# Fitting a minibinder around a leucine on a folate-pathway kinase

A leucine sits on one of the target's helices, next to a phenylalanine, with charged side chains scattered around the pair. The target is 2-amino-4-hydroxy-6-hydroxymethyldihydropteridine pyrophosphokinase from Aliiroseovarius, and the starting design was a 63-residue minibinder that met this surface with its first and third helices. All structures and binding outcomes here were estimated by computation, and none has been measured.

Target sequence: MVLLGSNVTYALNESAELVRDAVKCLSARGLRITSISPYYSTACFPEGAGPDFINVAAQLEVESDPDQILSELHQVEDLFGRERPSRWAQRSLDIDLIAYDDRIAPNRQTFLHWMNLPLERQMKETPDQLILPHPRLQDRSFALIPLADVAPDWRHPVLGKTIKEMADALSDDAKNEVSPFELG

Starting binder: RSDPGWSRYRRRLRIIADLLERLMRARSRSEKVRIAEEILRQAKGLSERGREIIARIVEELMR

A model of the two together, with the target as the first chain:
Amino acid sequence: MVLLGSNVTYALNESAELVRDAVKCLSARGLRITSISPYYSTACFPEGAGPDFINVAAQLEVESDPDQILSELHQVEDLFGRERPSRWAQRSLDIDLIAYDDRIAPNRQTFLHWMNLPLERQMKETPDQLILPHPRLQDRSFALIPLADVAPDWRHPVLGKTIKEMADALSDDAKNEVSPFELG
Amino acid sequence: RSDPGWSRYRRRLRIIADLLERLMRARSRSEKVRIAEEILRQAKGLSERGREIIARIVEELMR
Repeated sequence: MVLLGSNVTYALNESAELVRDAVKCLSARGLRITSISPYYSTACFPEGAGPDFINVAAQLEVESDPDQILSELHQVEDLFGRERPSRWAQRSLDIDLIAYDDRIAPNRQTFLHWMNLPLERQMKETPDQLILPHPRLQDRSFALIPLADVAPDWRHPVLGKTIKEMADALSDDAKNEVSPFELG
Repeated sequence: RSDPGWSRYRRRLRIIADLLERLMRARSRSEKVRIAEEILRQAKGLSERGREIIARIVEELMR
């Protein structure tokens, strides 16, 4: 499962078109997409910090290992991110590897460290290795809502909850930050 | 609001993405060659890394 996101412009159609084009590049790279969510928009926080996000979730059928997939995802990100310097927090395109079946990577103890990291440190620290599932998935409406469209029954291997259960547990405020978007 | 250079770059990527999709569906070798040549022509407007990434994708699709 992957999550694609872009907030490159205040024109949401342009961000959505960039995500659509990135999906075509993933397919061409050999990442077979078996299902894809609708487009969603999410308000940038705090208000006015940047353009709203467009997010799409996809389920992939692949035989390569997680590190190979991550490398291929990064190549597609590089194609779409070269005109935006990385010194800003904002990127043209982000593609996150959310889960690879029921794998816990690199191990349960390291995963739990990152999942339980206090918010203050989460803002300052980035893992130097692949953490699976994504350690903040359970808290992110912009990920859970589109993922519920493609993999509602996928069960978190540490938390024991499905994506549907985690999405249903979101507060009304968190759910209301995410809205369907029609590419027009 | 949009940077003209950025808008041109995104349009180029859209053209390449559409051509890659067509290359994946092409059935004849001659059609594949034509599409691949156009992809590589469009890729000249990318950075060195972008050209390398596109060339690798095209090479794999052409085998």

That leucine, target L79, touched binder Y9, L13, I53 and I54. Each trial made one or more replacements in the baseline, meaning the best binder up to that point.

## Charged contacts along helix 1

Trial 1 made D18→E. Binder D18 formed a salt bridge with target K24 while lying near the like-charged target D21. Introduced into the binder, the replacement gave a predicted affinity that was severely compromised. No reliable pose emerged. Glutamate keeps the charge but reaches farther, so side-chain length may matter between these oppositely charged neighbours.

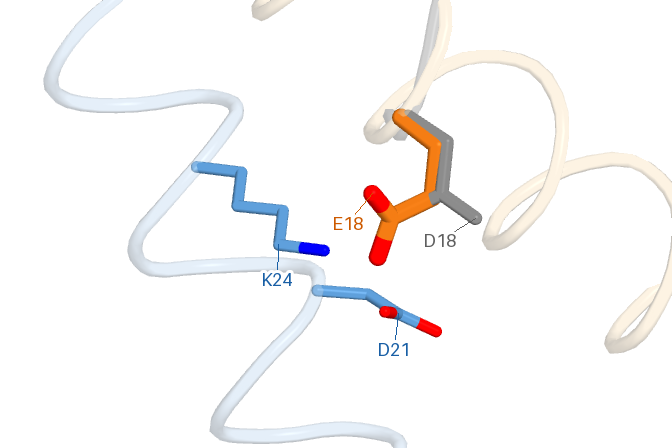
D18→E overlaid on the baseline pose near target D21 and K24, with the old side chain gray, the new one orange and target residues blue. Throughout, dashed lines are the polar contacts of just the one model drawn; only those that persist from model to model count as bonds in the text.

Trial 2 combined R10→F/S47→A. Binder R10 lay against target E14 and formed a salt bridge with it, while the loop residue S47 had no lasting contact. The modelled complex held together far less tightly than the baseline, and its arrangement was uncertain. Trading a flexible cation for a rigid ring could have been costly, but the loop change may have contributed.

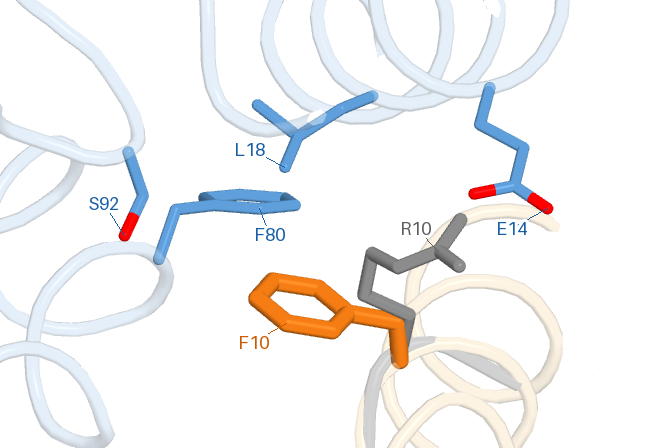
R10→F overlaid on the baseline pose, with target E14, L18, F80 and S92.

## Helix 3 and its neighbours

Trial 3 tested R1→T/I57→L. Binder R1 only grazed target Y10, whereas I57 rested against target A28 and R29. With both introduced, binding was predicted to weaken. The variant could not be placed with confidence. Leucine branches differently from isoleucine and may have fitted less well, though its effect was not isolated.

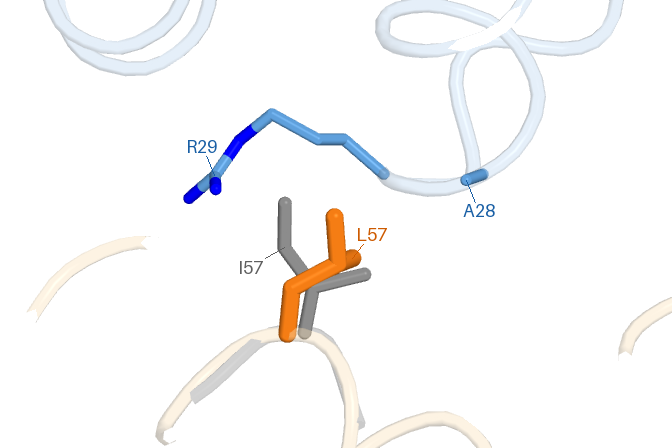
I57→L beside target A28 and R29.

Trial 4 made R56→E on helix 3, where the binder's arginine sat close to another positive charge, target R29. The replacement improved the predicted affinity. E56 lay along R29 and formed a salt bridge with it, and binder R10 gained a hydrogen bond to the backbone of target E14. Turning repulsion into attraction was the likely benefit, and E56 joined the baseline.

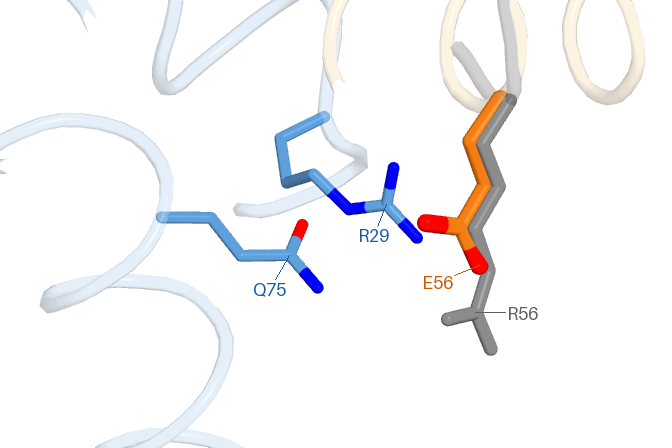
R56→E with target R29 and Q75.

Trial 5 paired E21→A/R49→Y. Binder E21 leaned on target K24 and made a salt bridge to it, and binder R49 made one to target D78. The variant's complex was predicted to be much weaker than the baseline's, with no dependable binding geometry. Neither new side chain can form a salt bridge, which plausibly hurt, although the two losses could not be separated.

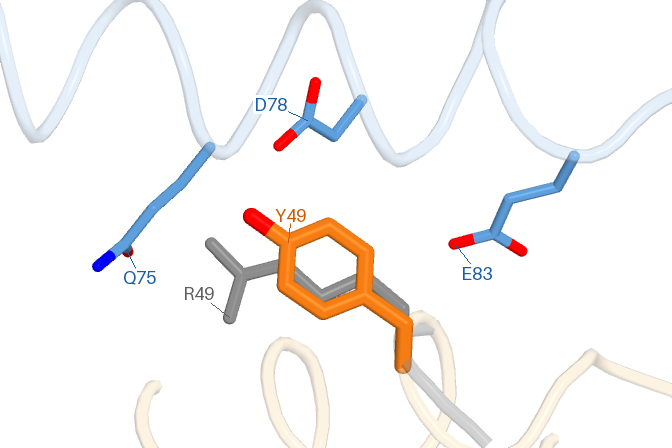
R49→Y overlaid on the baseline pose, with target Q75, D78 and E83.

Trial 6 introduced L61→Y near the end of helix 3, where the leucine just brushed target A28. Computed binding fell sharply, and no trustworthy pose was found. So light a contact does not explain the loss. The larger ring may have crowded the interface or disturbed the binder's own core.

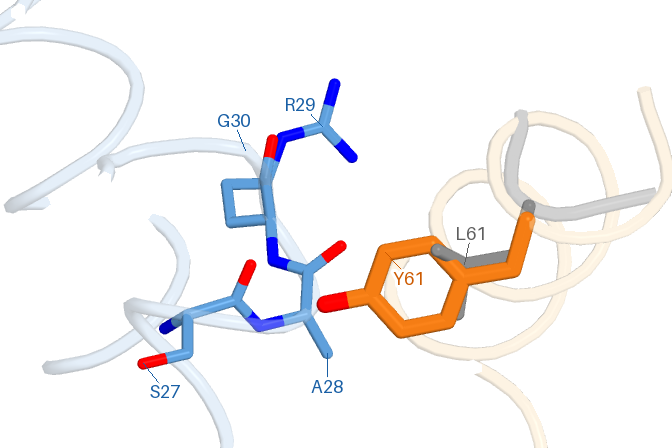
L61→Y overlaid on the baseline pose, with target S27, A28, R29 and G30.

## The N-terminal end and the hydrophobic patch

Trial 7 tried D3→V/D18→E. Binder D3, in the opening loop, had no regular partner, and D18 bridged to target K24 near target D21. Together the replacements greatly compromised the predicted affinity and left the pose unresolved. D18→E had done similar damage alone, so this said little about valine beyond its failure to compensate.

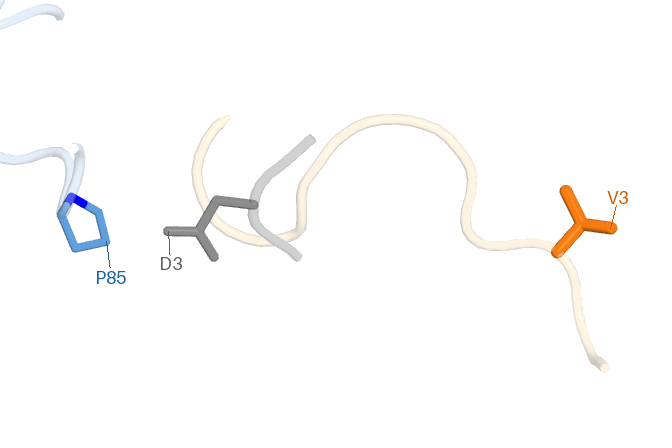
D3→V overlaid on the baseline pose near target P85.

Trial 8 made W6→H/I53→M/L61→M. Binder W6 nestled against target V8, L18 and S92, I53 met target Q75 and L79, and L61 skimmed target A28. The resulting complex was expected to be far looser than the baseline, and the model offered no firm placement. Histidine has much less nonpolar surface than tryptophan, but either methionine could also have been responsible.

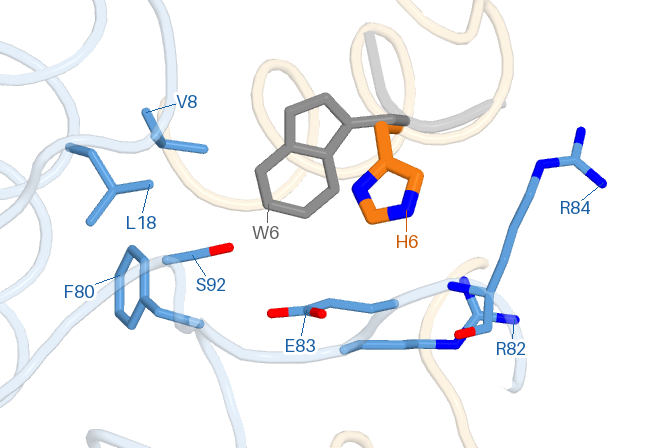
W6→H among target residues including V8, L18, F80 and S92.

Trial 9 tested R1→L/W6→R/L13→Q. Binder R1 had no persistent contact by then, W6 covered target V8, L18 and S92, and L13 sat on target L79 and F80. Once all three were introduced, predicted binding weakened drastically, with no credible docking arrangement. Putting charged or polar groups at two hydrophobic contacts was a likely cause, though no single replacement could be blamed.

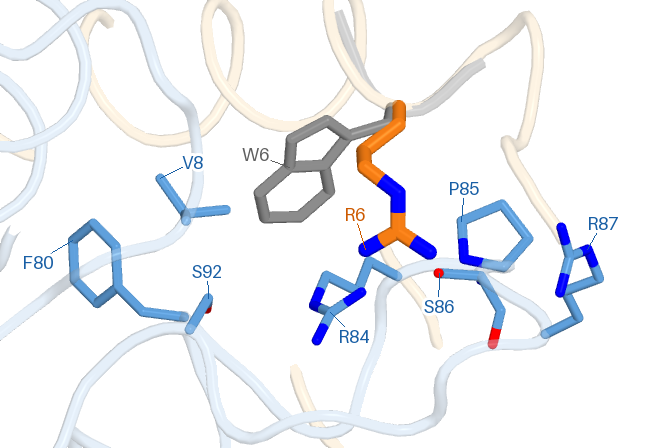
W6→R overlaid on the baseline pose, with target residues including V8, F80, R84 and S92.

## The flanks of the two helices

Trial 10 combined I54→L/E60→H on helix 3. Binder I54 touched target L79, and E60 formed a salt bridge with target R29. The pair lowered the predicted affinity. L54 no longer held a contact, and H60 only skirted target A28, R29 and G30. Binder E56 also stopped resting on R29, and binder R10 lost its hydrogen bond to the target backbone. Either replacement might account for the decline.

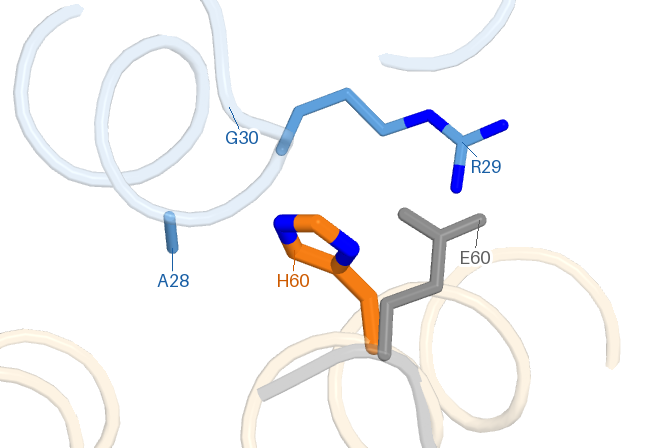
E60→H beside target A28, R29 and G30.

Trial 11 made R14→Y/M24→H/L61→Y. Binder R14 formed salt bridges with target E17 and D21, despite the nearby positive charge of target R20. Binder M24 lay on target S27 and A28, and L61 was at the edge of A28. The modelled complex was much less stable than the baseline and had no well-defined pose. Removing the salt bridges may have hurt, but L61→Y had already caused a large loss alone.

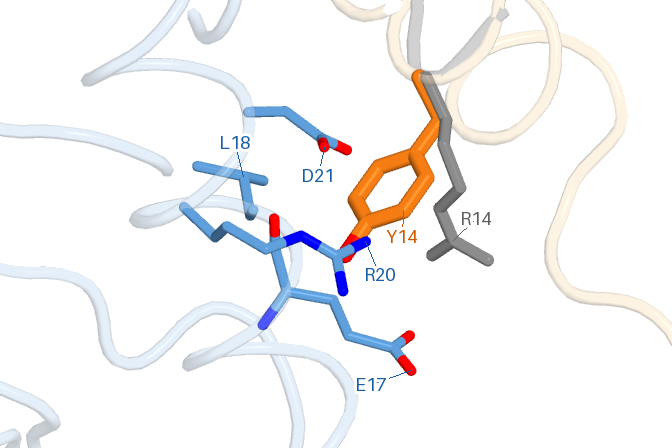
R14→Y overlaid on the baseline pose, with target E17, L18, R20 and D21.

## Over target L79 and F80

Trial 12 introduced L13→F, in the middle of helix 1, where the leucine pressed against target L79 and F80. With phenylalanine there, binding was predicted to weaken greatly. The binder found no convincing position on the target. Since the side chain remained hydrophobic, the likelier problem was the shape of a broad, rigid ring.

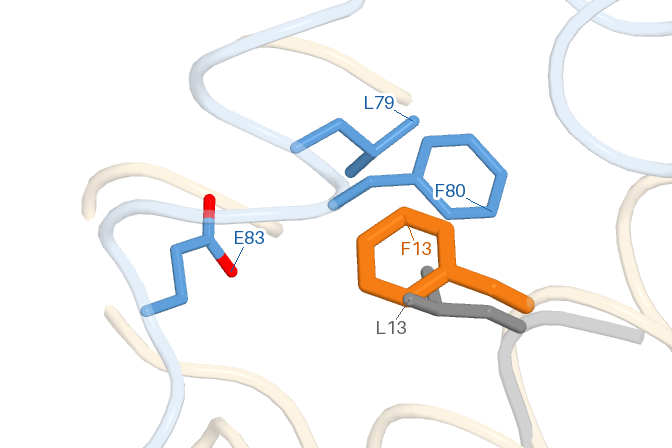
L13→F overlaid on the baseline pose, with target L79, F80 and E83.

Trial 13 made L13→M, at the same contact with target L79 and F80. This replacement raised the predicted affinity. M13 kept both partners, while binder W6 lost touch with target S92, so the contacts alone did not explain the gain. A flexible, unbranched chain may settle onto this patch better than leucine or phenylalanine. M13 was carried forward.

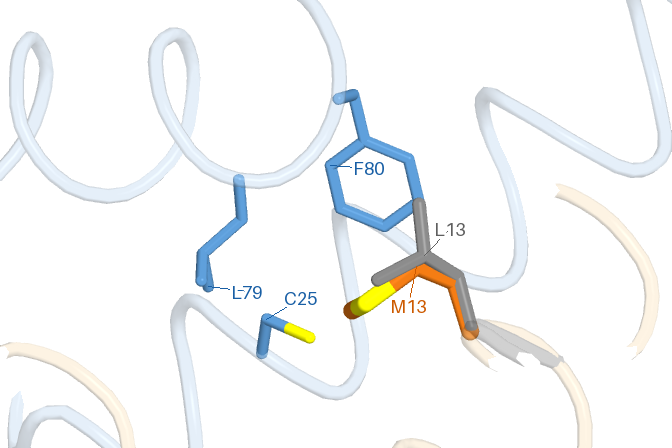
L13→M with target C25, L79 and F80.

## Around target A28 and the edges of the site

Trial 14 paired G5→H/L20→I on helix 1. Binder G5 had no stable contact, and L20 rested on target A28. The variant was computed to bind far less tightly than the baseline. H5 found no partner, I20 made only glancing contact with target K24, C25 and A28, and binder I57 slipped off A28. Branching closer to the backbone may have spoiled the fit around that alanine, although an effect of H5 could not be excluded.

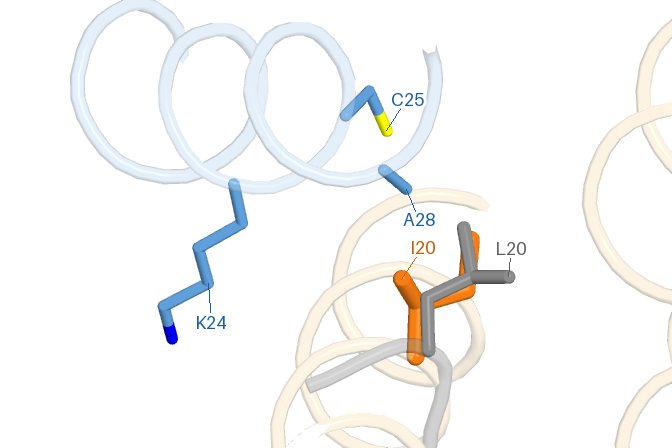
L20→I with target K24, C25 and A28.

Trial 15 tested R1→Q/G50→N. Binder R1 now lightly touched target E14, and G50, on helix 3, scarcely reached target L79. With these replacements, binding was predicted to improve. Q1 settled against target T9. N50 contacted target L79 and hydrogen-bonded to target E83 and the backbone of target D78. An amide where there had been no side chain is an appealing explanation, but the gain belonged to the pair, and both entered the baseline.

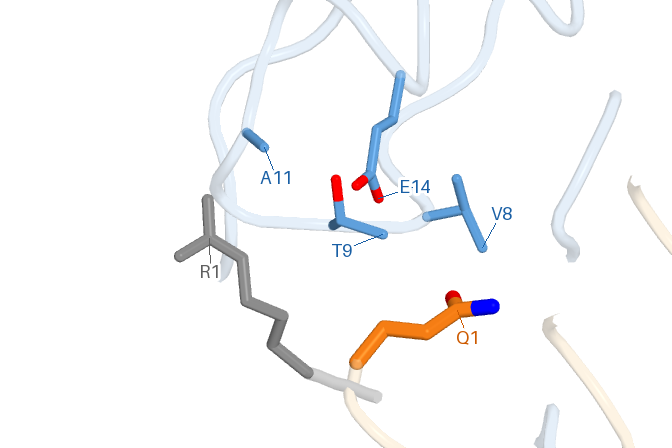
R1→Q near target V8, T9, A11 and E14.

Trial 16 made E56→H/L61→D. Binder E56 held its salt bridge to target R29, and L61 remained in marginal contact with target A28. Predicted affinity dropped steeply, and the pose became unreliable. Losing the acid opposite R29 would fit the result of trial 4, but a charge in place of the hydrophobic L61 may also have unsettled the binder.

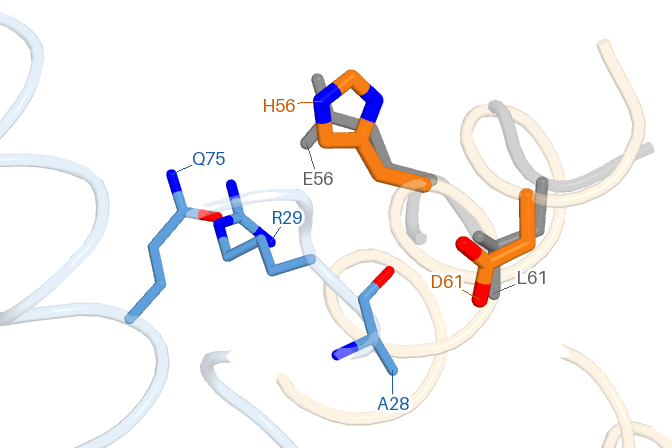
E56→H/L61→D with target A28, R29 and Q75.

## Facing the target's loops

Trial 17 introduced D3→S, where the binder's aspartate still had no consistent partner. The modelled complex was about as tight as the baseline. S3 brushed target W88, and a hydrogen bond that had appeared between binder S47 and target E83 was lost. This loop position probably contributed little, and D3 stayed.

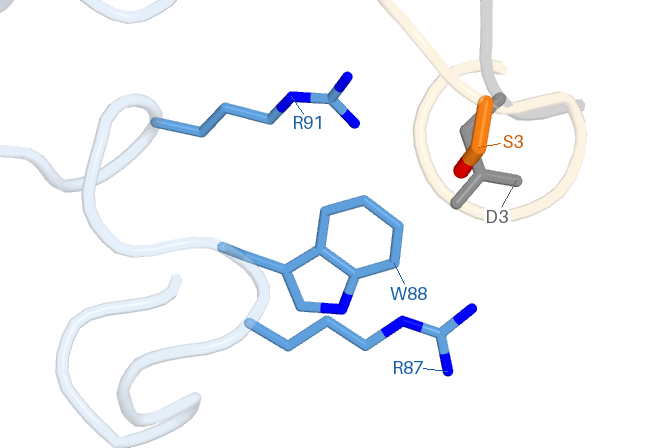
D3→S near target R87, W88 and R91.

Trial 18 combined W6→Y/R10→L/R49→K. In this baseline, binder W6 touched target V8 and S92, R10 lay on target L18 and bridged to target D21, and R49 bridged to target D78. With all three introduced, predicted binding strengthened. Y6 kept the tryptophan's contacts and added hydrogen bonds to target S92 and the backbone of target F80. L10 fitted against target E14 and L18, K49 preserved the salt bridge, and binder S7 gained a hydrogen bond to E14. Tyrosine's hydroxyl and leucine's compact hydrophobic chain may both have helped, but neither was tested alone. All three replacements were kept.

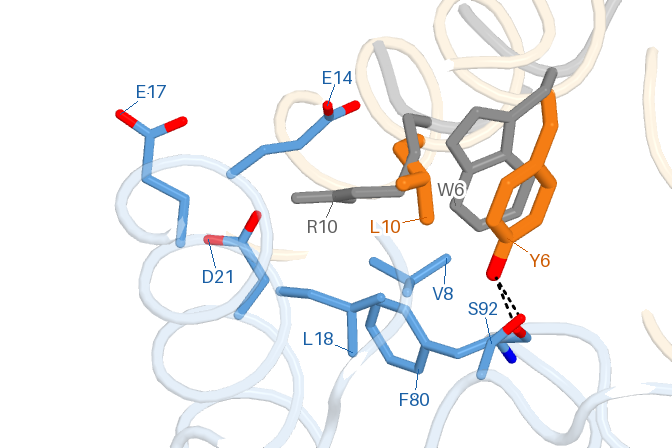
W6→Y/R10→L with target residues including V8, E14, L18, F80 and S92.

## What this target wants from a binder

The best design carried R1→Q/W6→Y/R10→L/L13→M/R49→K/G50→N/R56→E. It was predicted to bind far better than the starting design, with a confidently modelled interface.

Final binder: QSDPGYSRYLRRMRIIADLLERLMRARSRSEKVRIAEEILRQAKGLSEKNREIIAEIVEELMR

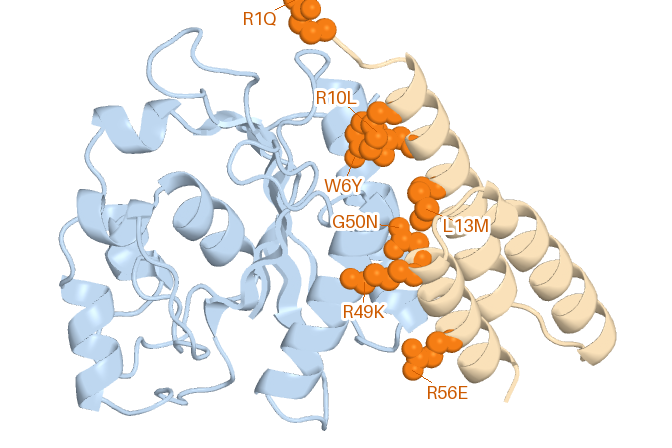
The final complex, with the target pale blue, the binder pale orange and side chains that differ from the start as orange spheres.

The predictions favor close hydrophobic cover for target L79 and F80, with flexible methionine at binder position 13, supported on L79 by binder Y9, I53 and I54. Around target A28 they favor keeping binder L20, M24 and I57. Tyrosine at binder position 6, leucine at 10 and asparagine at 50 suited the margins of the patch, though each arrived with other replacements.

They also favor matched charges: an acid at binder position 56 for target R29, binder D18 and E21 for target K24, binder R14 for target E17 and D21, and a basic residue at binder position 49 for target D78.

The clearest things to avoid, on these predictions, are arginine at binder position 56, phenylalanine at 13, tyrosine at 61 and glutamate at 18. Swaps between leucine and isoleucine also deserve caution, since every variant containing one lost ground, although none isolated it. The modelled interface appeared to depend on side-chain length and shape as well as on charge and hydrophobicity.